Side-chain changes in a minibinder modelled against an ABM domain-containing protein

The target was an ABM domain-containing protein from Chloroflexota, and the sequence used may represent a single domain of it. The site comprised a β-strand near its C-terminus, together with neighbouring strands, a helix and an adjoining loop. All structures and effects on binding described here were computed by structure prediction, and none was measured in a laboratory.

Target sequence: MGIRLVVSMQALPGKREVFIEESRQNAARVQNEKGCIEFKYLQDIEDPDNFILLENWADQESLELHWEGLRSRPPRSEEIRIMHGMERYEYTEGN

Starting minibinder, 65 residues: MEKFILQRMKYDREAGELHLVFSSEDGSRKYKVHIPDTNDLDRVVTVDIDGETEEVRVRDILNLA

Modelled complex:
């Protein structure tokens, strides 16, 4: 069972460029993690401070390993961006 | 203890509220959890799902992406 995450967040005023650089570094690291199929930040063309992170994980185990790794690192600074939400979608092969 | 899967999270920063939706492992049941007073990210909150409780920091919930 594969997992798609859609994560909505916003760079704080004046922090967009810092947020983009931090996110670039984060994506470069995460996309090498076990079971990571996609980890991509997308910018809203109508509100350039607004971003969507698209994640695609091969299975629940891989996603849980990713989350355990997050617990060992400093959390993203709320002086740079805020989290708005996350939605989870599950998918399987048709057989 | 039954495992619950986080399906959705919304953080309303202006209201200081965290809204979560969990499901059972087979997806047959869903539980909505509303947690007020979440502007202090180091605050420990109680998540109560179907009579099972767990204590967690707001920061840890917001960092699950």
């Amino acid at each position: 069972m594969g997992i798609r995450l859609v994560v909505s967040m916003q760079a704080l005023p004046g922090k967009r460029e810092v947020f983009i650089e931090e996110s670039r570094q984060n994506a470069a690291r995460v996309q090498n993690e076990k079971g990571c199929i996609e980890f991509k930040y997308l910018q809203d063309i109508e509100d350039p401070d607004n971003f969507i992170l698209l994640e695609n994980w091969a299975d629940q185990e891989s996603l849980e390993l990713h989350w355990e790794g997050l617990r060992s690192r400093p959390p993203r600074s709320e002086e740079i961006r805020i989290m708005h939400g996350m939605e989870r979608y599950e998918y399987t092969e048709g057989n | 203890m039954e495992k619950f899967i986080l399906q959705r999270m919304k953080y309303d920063r202006e209201a200081g509220e965290l809204h979560l939706v969990f499901s059972s492992e087979d997806g047959s049941r869903k539980y909505k959890v509303h947690i007020p007073d979440t502007n202090d990210l180091d605050r420990v909150v109680t998540v109560d799902i179907d009579g099972e409780t767990e204590e967690v920091r707001v920061r840890d919930i917001l960092n699950l992406a």

In the starting model, the binder's first strand paired with the target, with backbone hydrogen bonds joining binder Gln7, Met9 and Tyr11 to target Arg88, Met86 and His84, respectively. Binder Arg13 formed a salt bridge with target Glu78, and the binder's C-terminal residues rested against target Pro75, Trp67 and Val7. In each round, a script applied one or two changes to the best design so far, termed the incumbent.

Round 1 changed binder leucine 6 to isoleucine and gave a large predicted loss. Leu6, in the first strand, had rested against target Met86, whereas the variant could not be placed reliably on the target. Isoleucine is as large and about as hydrophobic as leucine but branches closer to the backbone, so the result suggested that side-chain shape mattered here.

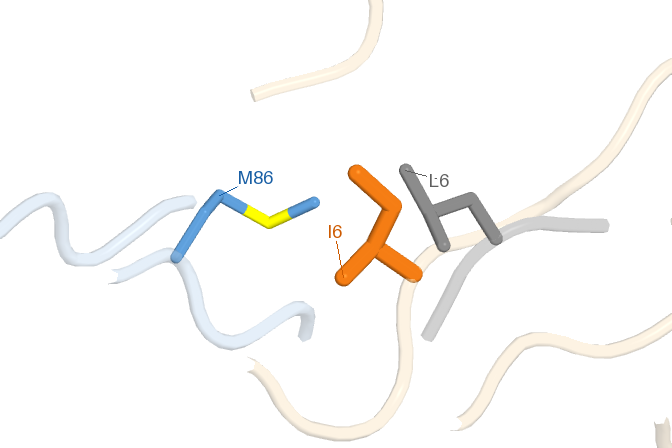
Binder leucine 6 to isoleucine, superposed on the incumbent's pose beside target Met86, with the old side chain gray, the new one orange and the target residue blue. These views use one predicted model apiece and draw its polar contacts as dashes; the description keeps to bonds found in a majority of the models.

Round 2 changed binder leucine 6 to phenylalanine, and the predicted loss was again large. Where leucine had met target Met86, no dependable arrangement emerged for phenylalanine. Aromatic rings often sit well against methionine, but this larger, flat side chain may have fitted the available space poorly.

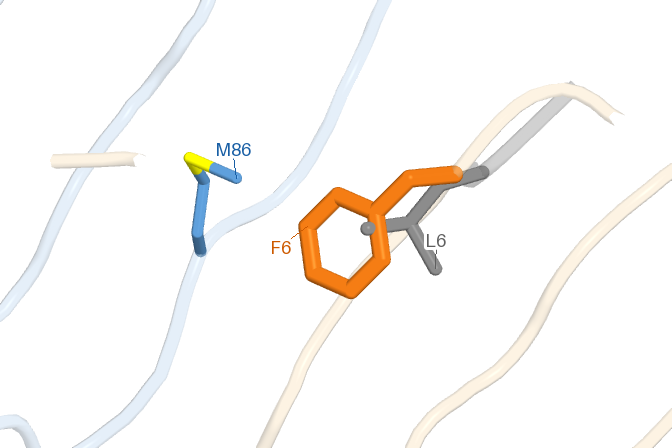
Binder leucine 6 to phenylalanine, shown with target Met86.

In round 3, changing binder aspartate 60 to proline produced a large predicted loss. Asp60 lay in the binder's helix without a persistent target contact, yet its replacement left the binding mode uncertain. Proline lacks the amide hydrogen needed for helical hydrogen bonding and may have distorted the segment that presented binder Arg59 and Asn63 to target Pro75.

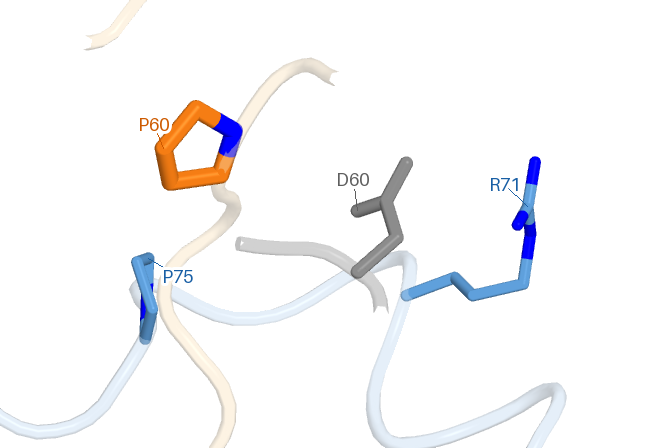
Binder aspartate 60 to proline, superposed on the incumbent's pose near target Arg71 and Pro75.

Round 4 combined two binder changes, methionine 9 to tyrosine and leucine 64 to methionine, for a large predicted loss. Met9 had touched target Met83 and Met86 while pairing with the Met86 backbone. Leu64, in the C-terminal tail, had leaned on target Trp67 and hydrogen-bonded to it through its own backbone. The variant had no well-defined position on the target, and the loss could not be assigned to either change.

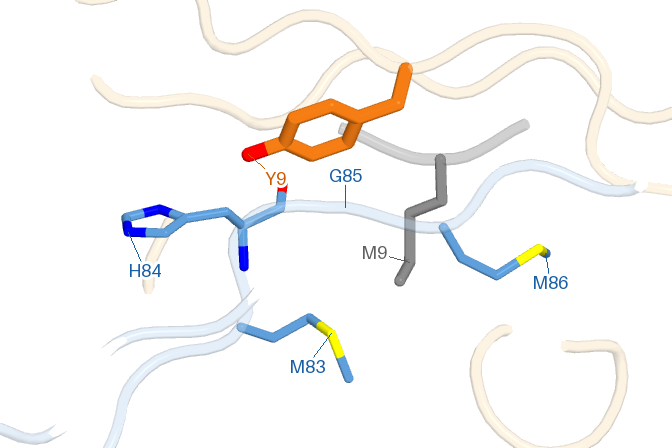
Binder methionine 9 to tyrosine, superposed on the incumbent's pose with target Met83, His84, Gly85 and Met86.

Round 5 changed binder leucine 6 to phenylalanine and valine 56 to isoleucine. A large predicted loss followed. Leu6 had contacted target Met86, while Val56, in the fifth strand, had no regular partner on the target, and the new complex was too uncertain to interpret. Phenylalanine alone had caused a large loss in round 2, so little could be learned about Ile56 except that it offered no rescue.

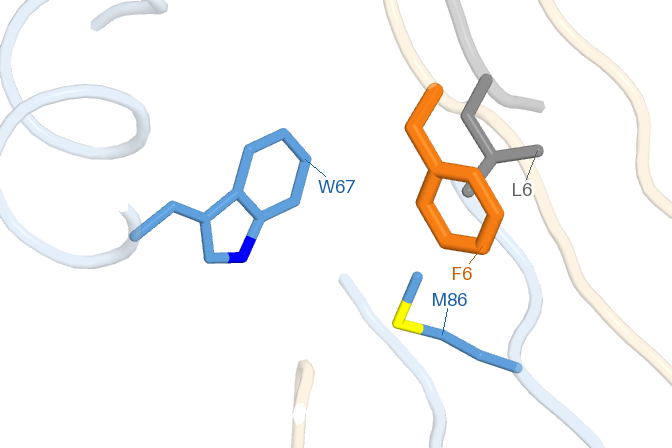
Binder leucine 6 to phenylalanine, shown with target Trp67 and Met86.

In round 6, binder glutamine 7 to alanine together with alanine 65 to glutamate led to a large predicted loss. Gln7 had paired with the backbone of target Arg88, and the terminal Ala65 had touched target Val7 and made a backbone hydrogen bond to target His66. No trustworthy placement was found for the variant. Alanine may have weakened the strand, or glutamate may have brought charge into a nonpolar spot, but the round did not separate these possibilities.

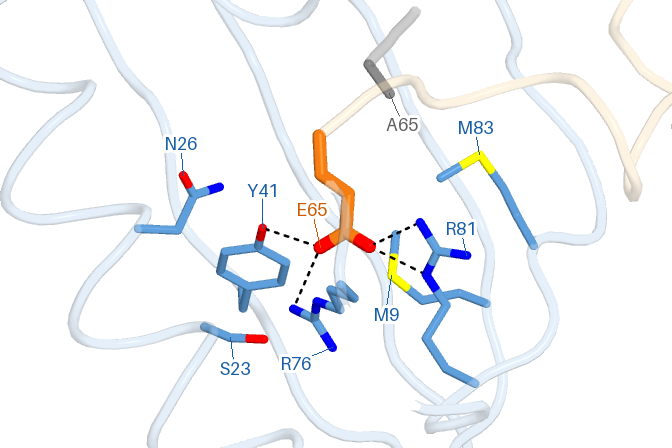
Binder alanine 65 to glutamate, shown with target Met9, Ser23, Asn26, Tyr41, Arg76, Arg81 and Met83.

Round 7 changed binder lysine 3 to asparagine and left predicted binding essentially unchanged. Lys3, in the N-terminal loop, had formed a salt bridge with target Glu64, and the shorter, neutral asparagine made no lasting contact. The bridge therefore appeared to contribute little, as is common for charge pairs exposed to water. The starting design remained the incumbent.

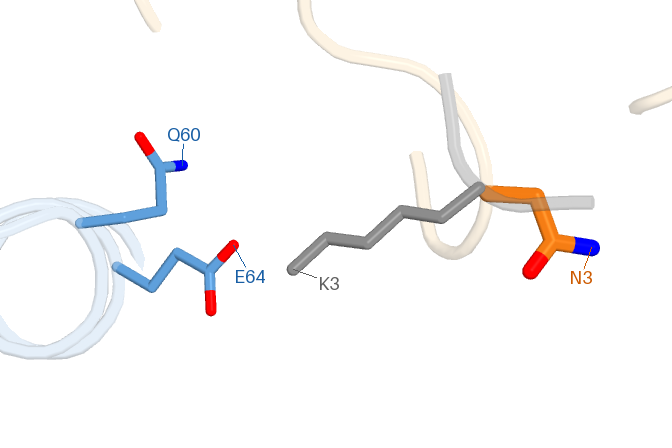
Binder lysine 3 to asparagine, shown with target Gln60 and Glu64.

Round 8 paired binder isoleucine 5 to glutamine with lysine 10 to phenylalanine, at a large predicted loss. Within the first strand, Ile5 had lain against target Arg88, whereas Lys10 had only grazed target His84 and Gly85. The variant's position on the target was unresolved. Isoleucine favors strands and can cover the aliphatic part of arginine, so its removal was a plausible cause, although the new phenylalanine could equally have been responsible.

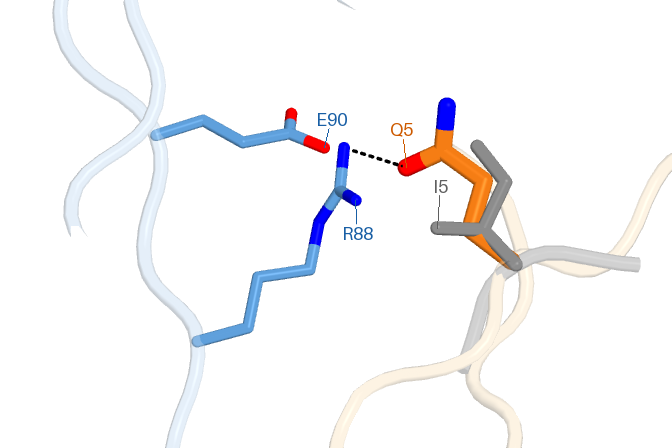
Binder isoleucine 5 to glutamine, shown with target Arg88 and Glu90.

In round 9, binder arginine 13 to isoleucine brought a large predicted loss. From the loop after the first strand, Arg13 had both bridged to target Glu78 and rested against target Ile82, and without it the binder did not dock convincingly. Arginine's long, positively tipped side chain seemed suited to these adjacent acidic and nonpolar residues, while isoleucine supplied neither the reach nor the charge.

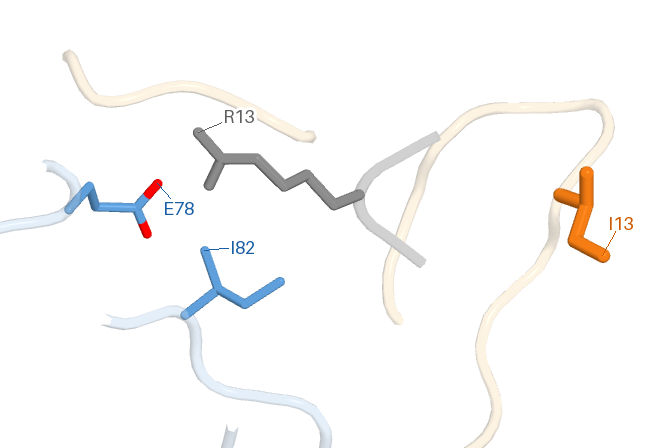
Binder arginine 13 to isoleucine, superposed on the incumbent's pose with target Glu78 and Ile82.

Round 10 changed binder tyrosine 11 to leucine, and the result was a large predicted loss. Leu11 preserved the backbone hydrogen bond with target His84 and even added packing against that residue, but binder Arg13 lost its contact with target Ile82. The tyrosine may have helped to position the neighbouring loop, although these modest contact differences did not fully explain the size of the loss.

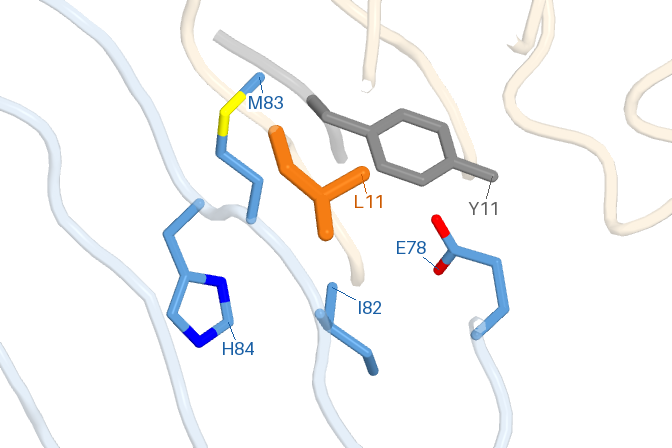
Binder tyrosine 11 to leucine, shown with target Glu78, Ile82, Met83 and His84.

Round 11, binder glutamine 7 to asparagine, was neutral in the prediction. Both residues made the same backbone hydrogen bond with target Arg88. Because this link ran through the main chain, shortening the amide side chain by one carbon apparently mattered little. The change was not carried forward.

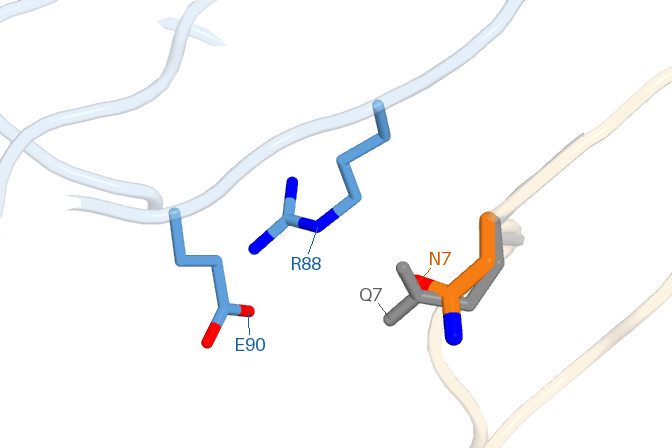
Binder glutamine 7 to asparagine, shown with target Arg88 and Glu90.

Round 12 changed binder valine 58 to isoleucine and gave a predicted gain. Neither residue at this helix position contacted the target consistently, but new interactions appeared elsewhere. Binder Arg13 hydrogen-bonded to the backbone of target Glu78, binder Asp60 settled against target Arg71, and binder Leu62 made a backbone hydrogen bond to target Arg81. The extra carbon may have adjusted packing within the binder and thereby the way its helix met the target. This variant became the incumbent.

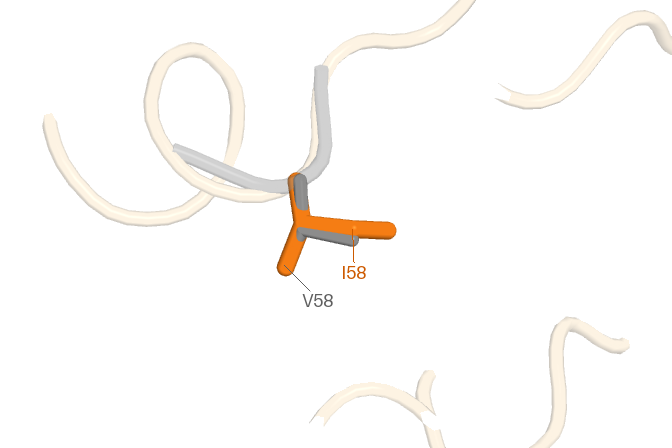
Binder valine 58 to isoleucine, with no target residue near enough to be drawn.

Round 13 applied binder leucine 6 to phenylalanine to the new incumbent, with a large predicted loss. Leu6 had still adjoined target Met86, and its replacement again left the complex poorly defined. Ile58 had evidently not made this strand position tolerant of a ring.

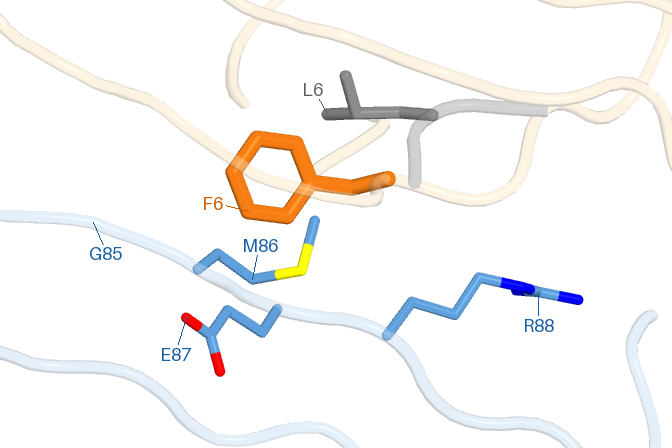
Binder leucine 6 to phenylalanine, superposed on the incumbent's pose with target Gly85, Met86, Glu87 and Arg88.

In round 14, binder leucine 6 to phenylalanine was combined with leucine 64 to methionine. The predicted loss was large. The leucines had contacted target Met86 and Trp67, respectively, and no reliable contacts could be read from the variant. Since Phe6 alone had been enough for such a loss in this background, the effect of Met64 remained unknown.

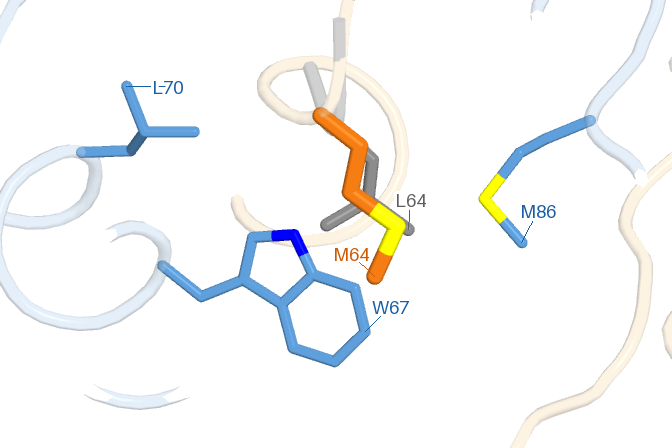
Binder leucine 64 to methionine, shown with target Trp67, Leu70 and Met86.

Round 15 changed binder tyrosine 11 to threonine and alanine 65 to tryptophan, resulting in a large predicted loss. Tyr11 had paired with target His84 and Ala65 had touched target Val7, but the variant found no settled orientation. Losing the tyrosine ring could have been costly, as round 10 suggested, and tryptophan could have been too bulky for the place occupied by alanine. Neither change was tested alone.

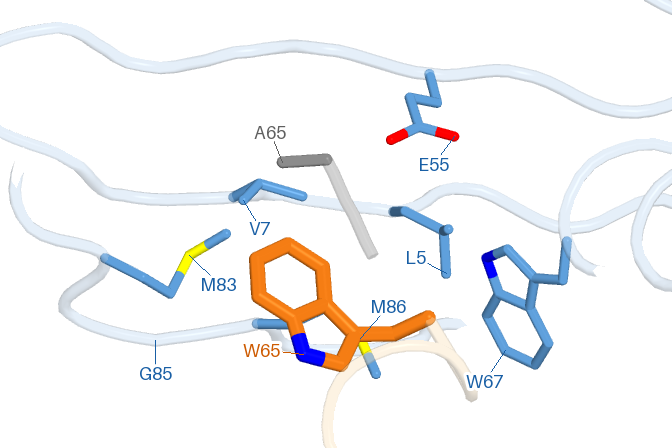
Binder alanine 65 to tryptophan, superposed on the incumbent's pose with target Leu5, Val7, Glu55, Trp67, Met83, Gly85 and Met86.

Round 16 changed binder methionine 9 to tyrosine and leucine 64 to methionine, resulting in a predicted gain. Tyr9 kept the backbone hydrogen bond with target Met86 and the contacts with target Gly85 and Met86, although the contact with target Met83 was gone. Met64 lay against target Trp67, as leucine had. An aromatic ring can cover the backbone left exposed by glycine, and flexible, sulfur-containing methionine often suits tryptophan, but the contacts did not establish either explanation and neither change could be credited alone. The same pair had given a large predicted loss in round 4, when the binder still had Val58, so its benefit appeared to depend on Ile58. Both changes joined the incumbent.

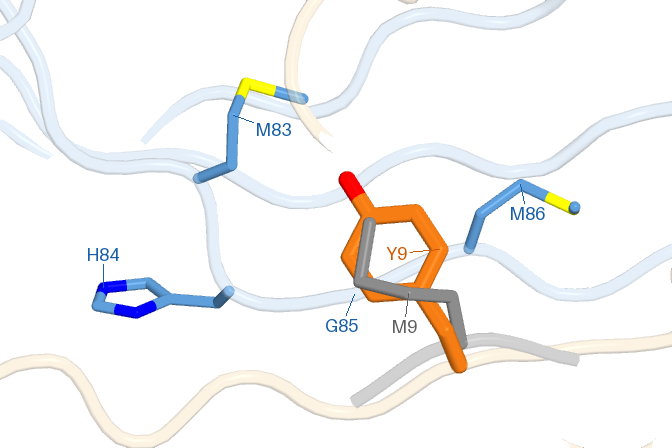
Binder methionine 9 to tyrosine, shown with target Met83, His84, Gly85 and Met86.

Round 17 changed binder leucine 6 to phenylalanine in this background and incurred a large predicted loss. This time the binder could be placed, with Phe6 against target Met86. Binder Arg59 gained a salt bridge with target Glu78, but binder Arg13 lost its hydrogen bond to that residue's backbone, and binder Asn63 parted from target Pro75. Accommodating the ring may have shifted the binder at the expense of contacts along the target loop.

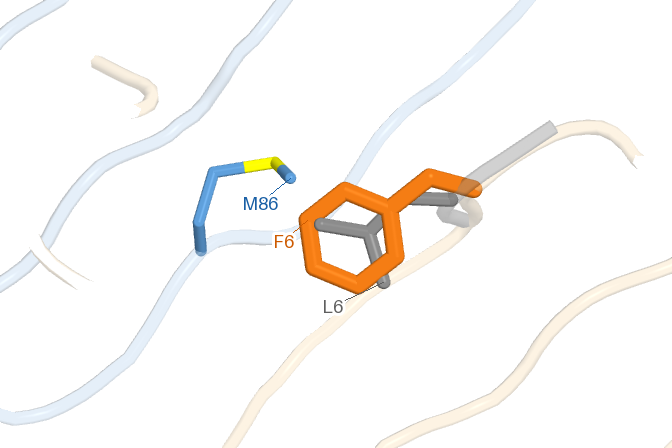
Binder leucine 6 to phenylalanine, shown beside target Met86.

In round 18, binder threonine 38 to alanine made no appreciable difference to predicted binding. This loop position had no sustained target contact with either side chain. Elsewhere, binder Ala65 gained a backbone hydrogen bond to target His66, while binder Asn63 lost contact with target Pro75. The incumbent was retained.

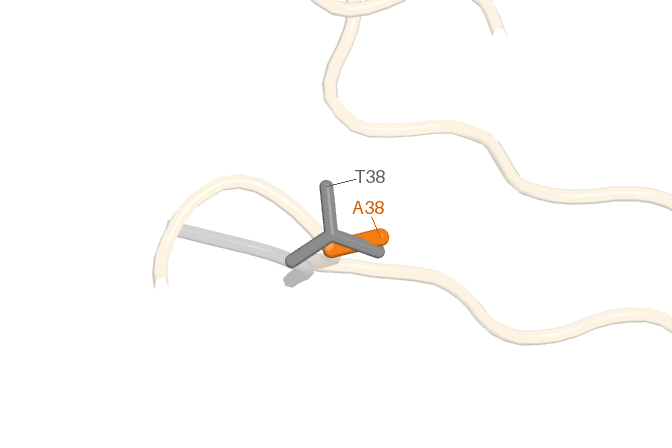
Binder threonine 38 to alanine, with no target residue near enough to be drawn.

The best design overall was that of round 16, carrying methionine 9 to tyrosine, valine 58 to isoleucine and leucine 64 to methionine. It showed a large predicted gain over the start, and its interface was modelled with confidence.

Final sequence: MEKFILQRYKYDREAGELHLVFSSEDGSRKYKVHIPDTNDLDRVVTVDIDGETEEVRIRDILNMA

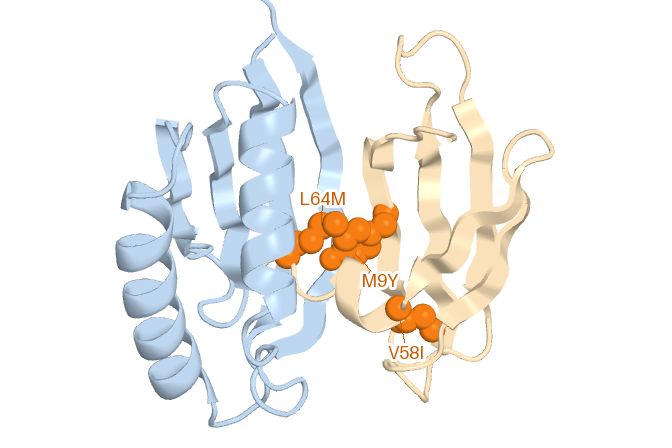
The whole final complex, with the target pale blue, the binder pale orange and the side chains that differ from the start as orange spheres.

Taken together, the predictions favored a binder strand whose positions 7, 9 and 11 paired with the backbone of target Arg88, Met86 and His84. Along that strand they preferred leucine at 6 against target Met86 and tyrosine at 11, accepted glutamine or asparagine at 7, and retained isoleucine at 5 beside target Arg88. Just beyond it, they favored a long, positive arginine at 13 for target Glu78 and Ile82. The binder's helix and tail supplied a second contact surface, with a nonpolar residue at 64 against target Trp67 and a small alanine at 65 against target Val7. Isoleucine was favored at binder position 58, and only in its presence was the pair of Tyr9 and Met64 beneficial. Binder positions 3 and 38 tolerated the changes tried. The predictions argued against isoleucine or phenylalanine at binder position 6, leucine at 11, isoleucine at 13 and proline at 60, and, less certainly because they were tested only alongside other changes, against charged or bulky residues at 65.